Mutating a minibinder against a Nonomuraea regulator

The target is a putative transcriptional regulator from Nonomuraea.

Target sequence: MSSDQPEPVVPRWTFLTHHARVLLEIARDPEARVRDVAAGIGITERTVQTIVKDLHEAGYLTRERIGRRNHYKLNPDQHFRYPTEADMPVRRLIDMFAERDLHNSP

Starting binder sequence: SKKERKRTLKELKKAIKEFAKKYGAKKLLSISKKSLLKIVDGIMDNSKDEDVAFEAADSILDEIEISDELFEILVKAVLKAFKKYQKRKALQ

Predicted structure:
């Protein structure tokens, strides 16, 4: 977040964690730049790097470095981690936020 | 720590000078301090070579004069500095 911008109004709580937000942005743009992801969510680049590493270590994405650019590939068949939803793949979350009618496809 | 960050920056710069000379890659000497500090943070926050290399790529995107070929040479220098950092960390 730029120091010249006013502080955004942040609700006391939200349904999504920043891990979910980073995952969703990478789903939208597999060549997303850390700087742009950070600016879009309103967190630091350092925090985005930590989240990307967490997602990779947990098996939700892989990374391929092509020259000096990173490209991501998601593993949407990987399940949620917390016991109450561990029986569901994260594809369900990704599909919910997709722009197309993929939510209604068998 | 601030002291480890400064020392790691110094070692990264030394490794970059070494590899720039070895491979004739003088453009690597022009990388801004801002970008180098991002790389240092990656060195200090990670435990695996691949994670350090991935973060380095993100850290230098603003260094438009660094080609893909030059970046591969930079990665070698970064990983050398990373190994030195890991060795120091293990001795503490």
């Amino acid at each position: 977040m730029s120091s010249d911008q006013p502080e955004p109004v942040v609700p006391r709580w939200t349904f999504l964690t920043h891990h979910a937000r980073v995952l969703l942005e990478i789903a939208r743009d597999p060549e997303a730049r850390v700087r742009d992801v950070a600016a879009g969510i309103g967190i630091t680049e350092r925090t985005v790097q930590t989240i990307v590493k967490d997602l990779h270590e947990a098996g939700y994405l892989t990374r391929e470095r092509i020259g000096r650019r990173n490209h991501y590939k998601l593993n949407p068949d990987q399940h949620f981690r917390y016991p109450t939803e561990a029986d569901m793949p994260v594809r369900r979350l990704i599909d919910m936020f997709a722009e197309r009618d993929l939510h209604n496809s068998p | 720590s601030k002291k480890e960050r400064k020392r790691t920056l110094k070692e990264l710069k030394k490794a970059i000078k070494e590899f720039a000379k070895k491979y004739g890659a003088k453009k690597l000497l022009s990388i801004s301090k801002k970008s180098l500090l991002k790389i240092v943070d990656g060195i200090m926050d990670n435990s695996k070579d691949e994670d350090v290399a991935f973060e380095a790529a993100d850290s230098i995107l603003d260094e438009i004069e660094i080609s893909d070929e030059l970046f591969e040479i930079l990665v070698k220098a970064v990983l050398k500095a990373f190994k030195k950092y890991q060795k120091r960390k293990a001795l503490q």

All structures and binding changes here are computed predictions, not measurements.

What does D58N do in the binder's fourth helix?

Result: It ranks lower than the baseline, which for now is the starting design. Like aspartate, asparagine rests against target V34 and hydrogen-bonds to Q49 and N70, while binder F54 adds contact with target Y72. The contacts don't explain the drop, though losing a negative charge on this arginine-rich surface may.

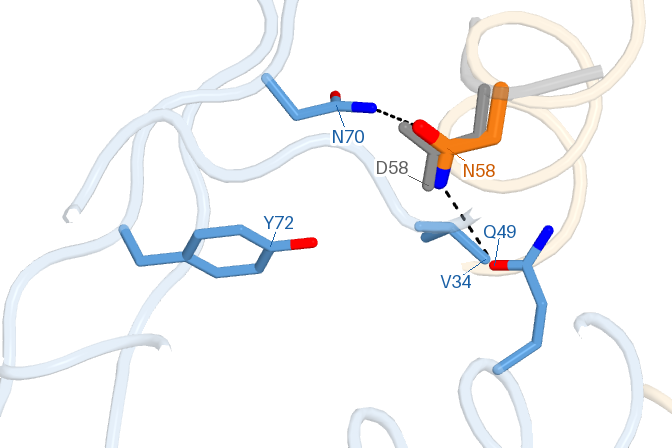
Binder D58N beside target V34, Q49, N70 and Y72, with the old side chain gray, the new one orange and target residues blue. These views use one predicted model apiece and draw its polar contacts as dashes; the text follows the consensus of the predictions, so the two can differ.

How does D49E, earlier in that helix, compare?

Result: Computed binding is essentially unchanged, and the baseline stays. The mutation lengthens the side chain but keeps its charge, and neither version makes lasting contact with the target.

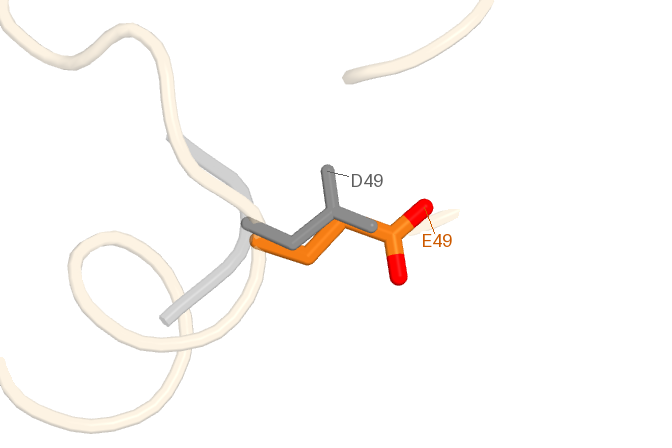
Binder D49E, with no target residue near enough to draw.

What happens when E55Y and D58N are combined in helix 4?

Result: The calculation strongly disfavors the pair, and no reliable bound structure emerges. Baseline E55 forms a salt bridge with target R46 and leans on Q49. Two negative charges disappear together, so this step cannot tell us what tyrosine does alone.

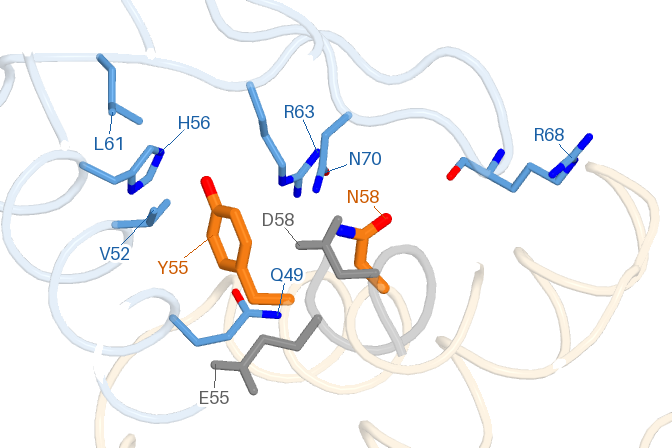
Binder E55Y and D58N, with target residues including Q49, V52, R63 and N70.

What about E63Y with I64G, in the loop after helix 4?

Result: The variant is less likely to bind, by the model. Binder E63 had a backbone hydrogen bond to target R68, which I64 only grazed. Neither replacement holds a target contact, and binder I60 also lets go of R68. Glycine's flexibility could loosen the loop, but the two effects are not separated.

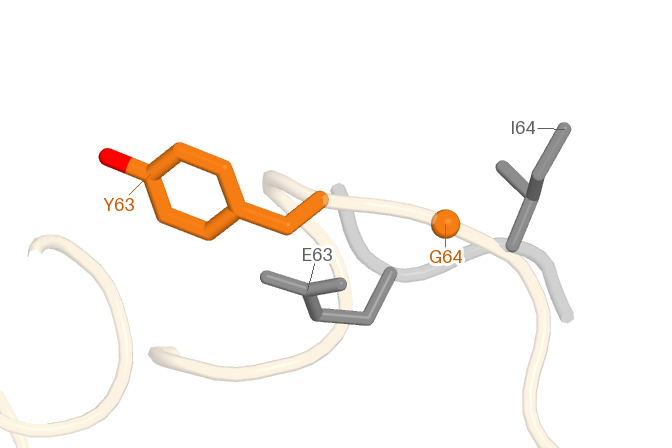
Binder E63Y and I64G, with the old binder overlaid on the new pose and no target residue close enough to show.

How does the binder respond to F54E plus D58T?

Result: Computed binding falls sharply, and the model cannot place the binder with confidence. Baseline F54 lies across target R63, E64, R65 and N70, with a backbone hydrogen bond to N70. Glutamate lacks that broad nonpolar face, while threonine removes the charge at 58. Either could contribute.

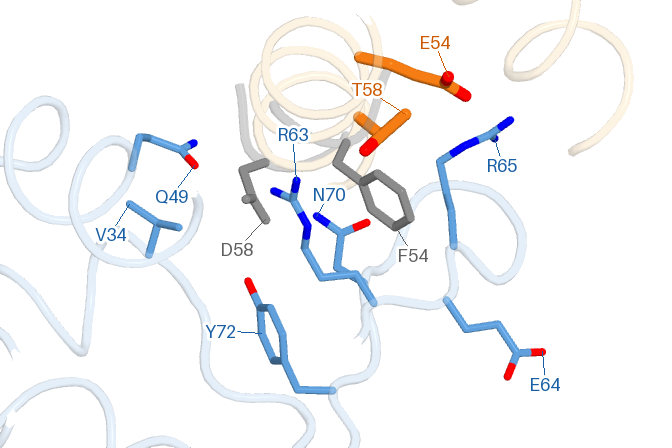
Binder F54E and D58T laid onto the baseline pose, near target V34, Q49, R63, R65 and N70.

What does the loop mutation L61T do on its own?

Result: It ranks far lower, with no dependable pose. Binder L61 presses against target R33 and hydrogen-bonds to R68 through its backbone. Threonine is shorter, polar and branched near the backbone, so it may cover R33 poorly or alter the loop's shape.

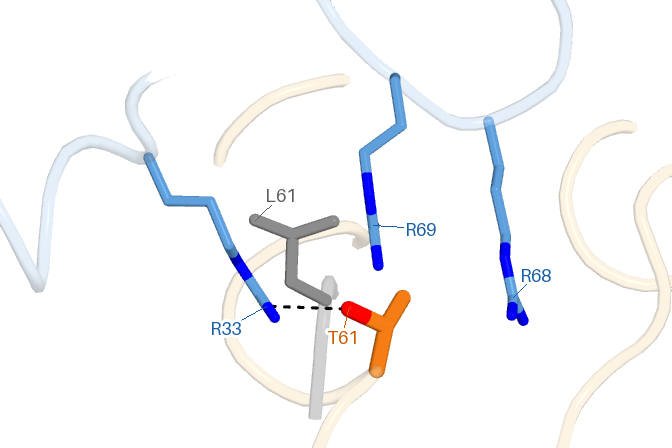
Binder L61T with target R33, R68 and R69.

And D58F together with E72Q, in helix 5?

Result: This variant is much less likely to bind, by the model, and its placement is uncertain. Phenylalanine cannot make the side-chain hydrogen bonds of D58, and neutral glutamine cannot reproduce the salt bridge from E72 to target R65. Their shares of the loss are unknown.

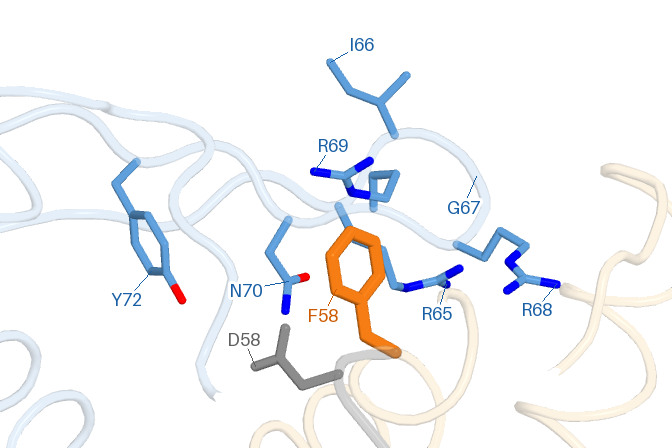
Binder D58F laid onto the baseline pose, with target residues including R65, R68, N70 and Y72.

What comes of K14E in helix 1 with A53V in helix 4?

Result: Computed binding goes up, and both mutations enter the baseline. Binder A53 only brushed target R65, whereas valine sits against it. Binder D58 also gains a hydrogen bond to the backbone of target V34 and loses the one to N70. Position 14 has no lasting contact either way, though glutamate makes the binder more negative. Packing and charge are both plausible causes, and neither is isolated.

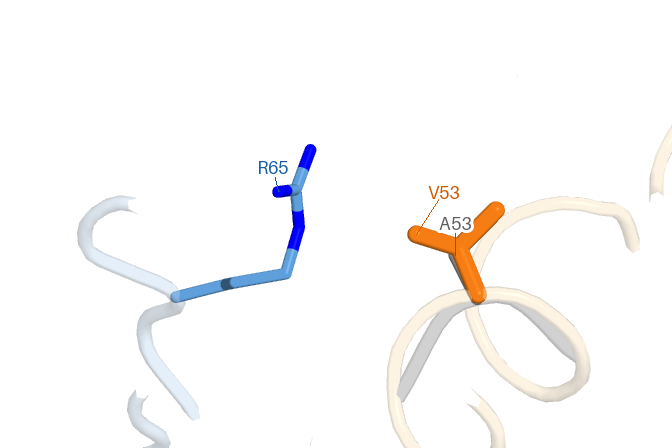
Binder A53V beside target R65.

How does V53M fare at that same position?

Result: The calculation disfavors it. Methionine still meets target R65, while binder D58 trades its bond to the V34 backbone for bonds to target Q49 and N70. Compact valine may seat the helix better than a long, flexible side chain does.

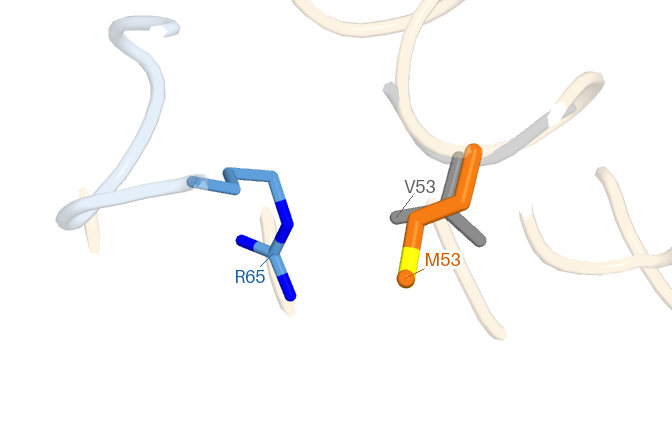
Binder V53M beside target R65.

What follows from E55V with the loop mutation I66T?

Result: The pair ranks far below the baseline. V55 still touches target Q49 but gives up the salt bridge to R46, which gains one from binder D41. T66 hydrogen-bonds to target R68, as the backbone of I66 did. However, binder I60 loses R68 and A57 loses target R65. That wider loosening may matter, but cannot be assigned to either mutation.

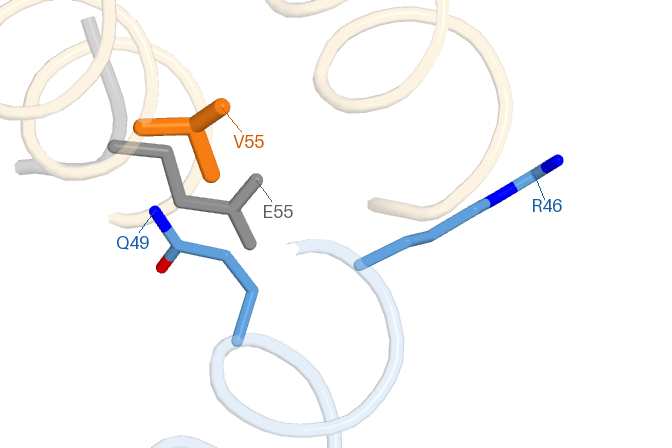
Binder E55V with target R46 and Q49.

What if F54Y and D58Q are made together?

Result: Computed binding goes down steeply. Compared with phenylalanine, tyrosine keeps target R63 and N70, leaves E64, reaches V52 and hydrogen-bonds to Y72. The backbone bond to N70 is lost, as is binder A57's contact with target R65. Q58 retains aspartate's contacts with target V34 but lacks its charge. The shifted ring or the missing charge could be responsible.

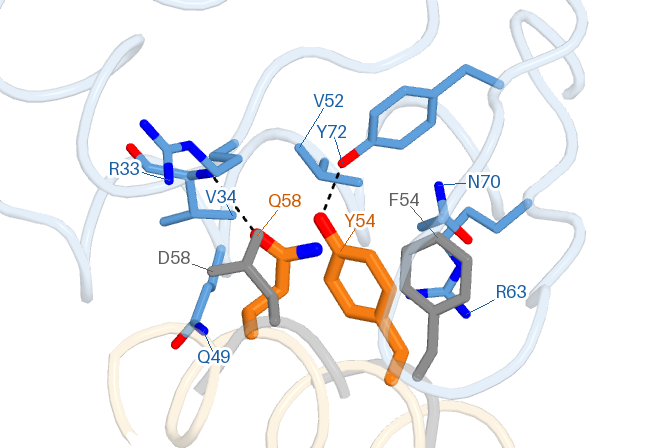
Binder F54Y and D58Q among target V34, V52, R63, N70 and Y72.

How does the binder do with K38A, in helix 3, plus F54S?

Result: It is less likely to bind, by the model. Alanine removes the salt bridge from binder K38 to target E45. Serine adds a hydrogen bond to target N70, but of the residues the ring covered, it lies against only R63. Binder N46 also loses its bond to target K53. The added polar contact apparently cannot offset these losses.

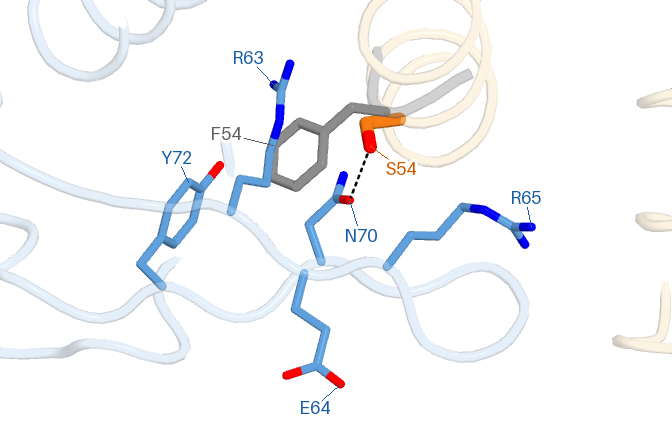
Binder F54S with target R63, E64, R65, N70 and Y72.

What is the effect of E55K with D58N?

Result: The variant is heavily disfavored by the calculation, which finds no convincing pose. Lysine puts a positive charge where glutamate paired with target R46, and asparagine neutralizes another acid. Repulsion from the target's arginines is a reasonable, unproven explanation.

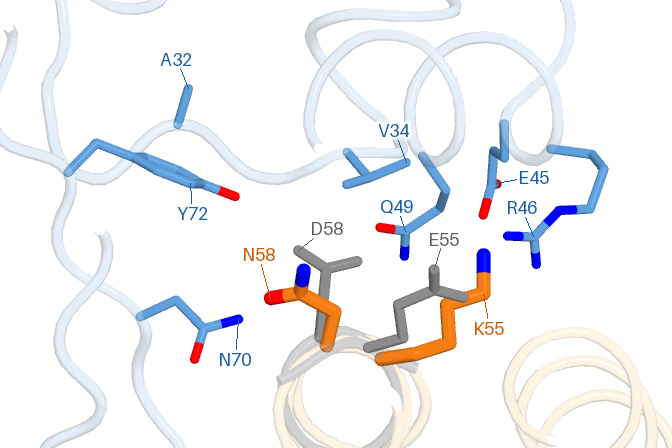
Binder E55K and D58N laid onto the baseline pose, near target V34, E45, R46, Q49 and N70.

What does A57L, in helix 4, do alone?

Result: It ranks much lower, and the model settles on no trustworthy arrangement. Binder A57 fits against target R65 and R68. Leucine probably needs more room than this spot offers.

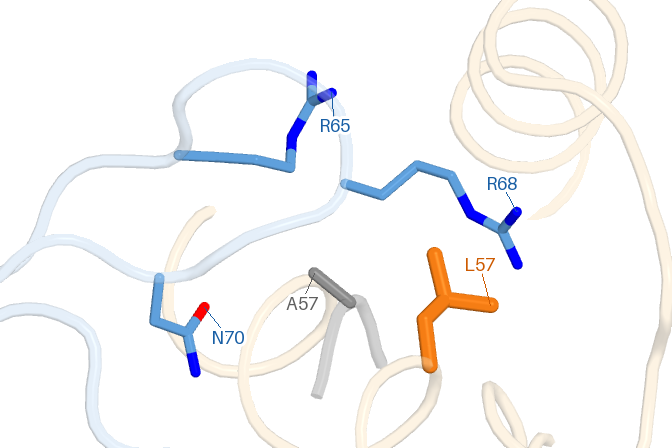
Binder A57L with target R65, R68 and N70.

What does E55Y do without a second mutation?

Result: It ranks higher and joins the baseline. Tyrosine keeps contact with target Q49 and adds a backbone hydrogen bond to it. The salt bridge from E55 to target R46 goes, but binder D41 forms one instead. The gain comes even though binder D58 now sits near the like-charged target E45. The ring may suit Q49 better, and its earlier pairing with D58N, on the starting design, gave no sign of this benefit.

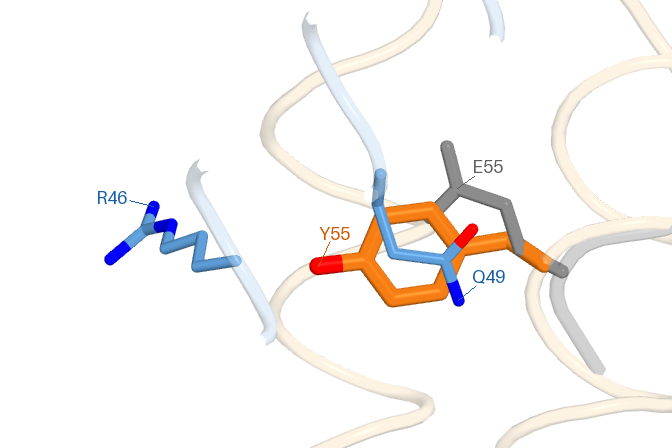
Binder E55Y with target R46 and Q49.

How do N46D, in the loop before helix 4, and F54S fare together?

Result: Computed binding drops a long way. Binder N46 hydrogen-bonded to target K53, which aspartate hardly reaches despite its opposite charge. Serine again bonds to target N70 while losing most of the ring's packing. Binder E50 loses its salt bridge to target R63, and binder D51 its contact with K53. Both steps containing F54S rank lower, though neither tests it alone.

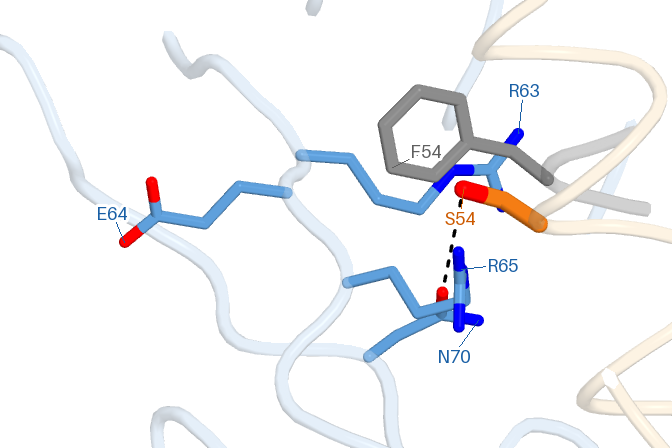
Binder F54S with target R63, E64, R65 and N70.

What about F54L with A57S?

Result: The calculation disfavors this pair. Leucine keeps target R63, R65 and the backbone bond to N70, but no longer lies against E64 or N70. Serine replaces alanine's packing on target R68 with hydrogen bonds to the backbone of R68 and R69. Binder D58 gains polar contacts, including a salt bridge to target R63, while binder E50 loses R63 and binder N46 and D51 lose target K53. The new bonds seem not to repay those losses.

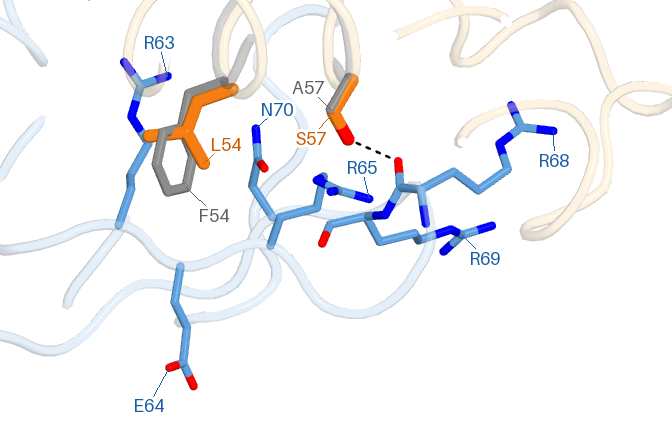
Binder F54L and A57S with target R63, E64, R65, R68, R69 and N70.

What does D58N do now that the baseline carries Y55?

Result: Once more it ranks lower. Asparagine avoids the like charge of target E45 and hydrogen-bonds to target Q49, N70 and Y72, but loses the bond to the V34 backbone. Two separate tests now suggest that aspartate's charge is worth more here than neutral hydrogen bonds.

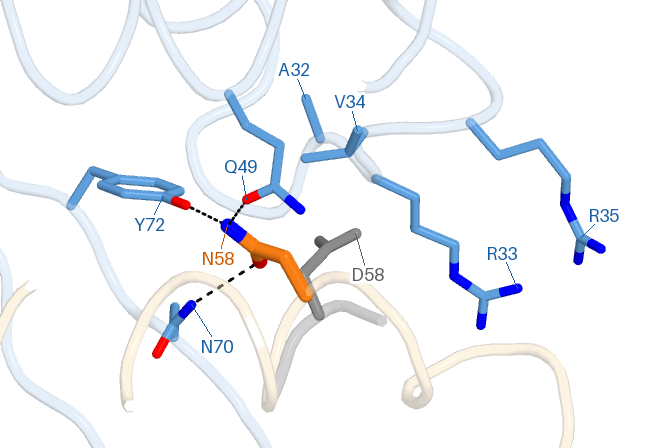
Binder D58N with target residues including V34, R35, Q49, N70 and Y72.

The best design overall carries K14E, A53V and E55Y. It ranks far higher than the start, and its interface is predicted with confidence.

Final binder sequence: SKKERKRTLKELKEAIKEFAKKYGAKKLLSISKKSLLKIVDGIMDNSKDEDVVFYAADSILDEIEISDELFEILVKAVLKAFKKYQKRKALQ

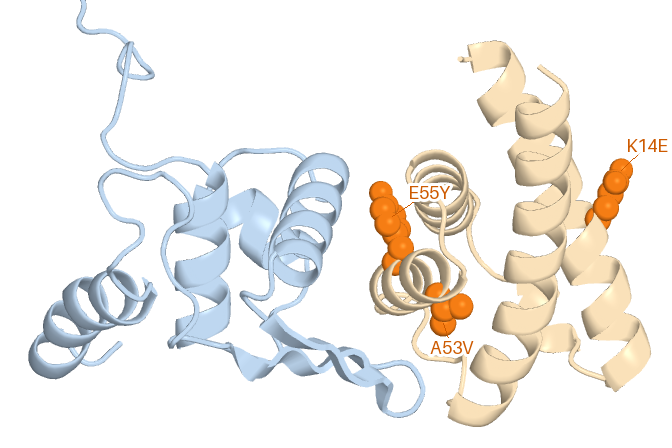
The whole final complex, with the target pale blue, the binder pale orange and side chains that differ from the start as orange spheres.

So what does this target want from a binder?

The predictions favor an acidic binder that packs helix 4 and the following loop against the target's arginines. In that helix, they prefer valine at 53 against target R65, tyrosine at 55 against Q49, a small residue at 57 beside R68, and aspartate at 58 beside V34. Phenylalanine at 54 covers target R63 through R65 and N70, and every replacement ranks lower, though always alongside another mutation.

In the loop, the model favors leucine at 61 against target R33, with the backbones of binder residues 60, 61, 63 and 66 holding target R68. Salt bridges surround this core: binder D41 and D45 with target R46, E50 and D51 with R63, D62 with R35, E72 with R65, and K38 with E45. None is tested alone.

The calculations argue against methionine at 53, bulk at 57, threonine at 61 and removing the charge at 58. Less certainly, they discourage lysine at 55, glycine at 64 and trading close packing for extra hydrogen bonds.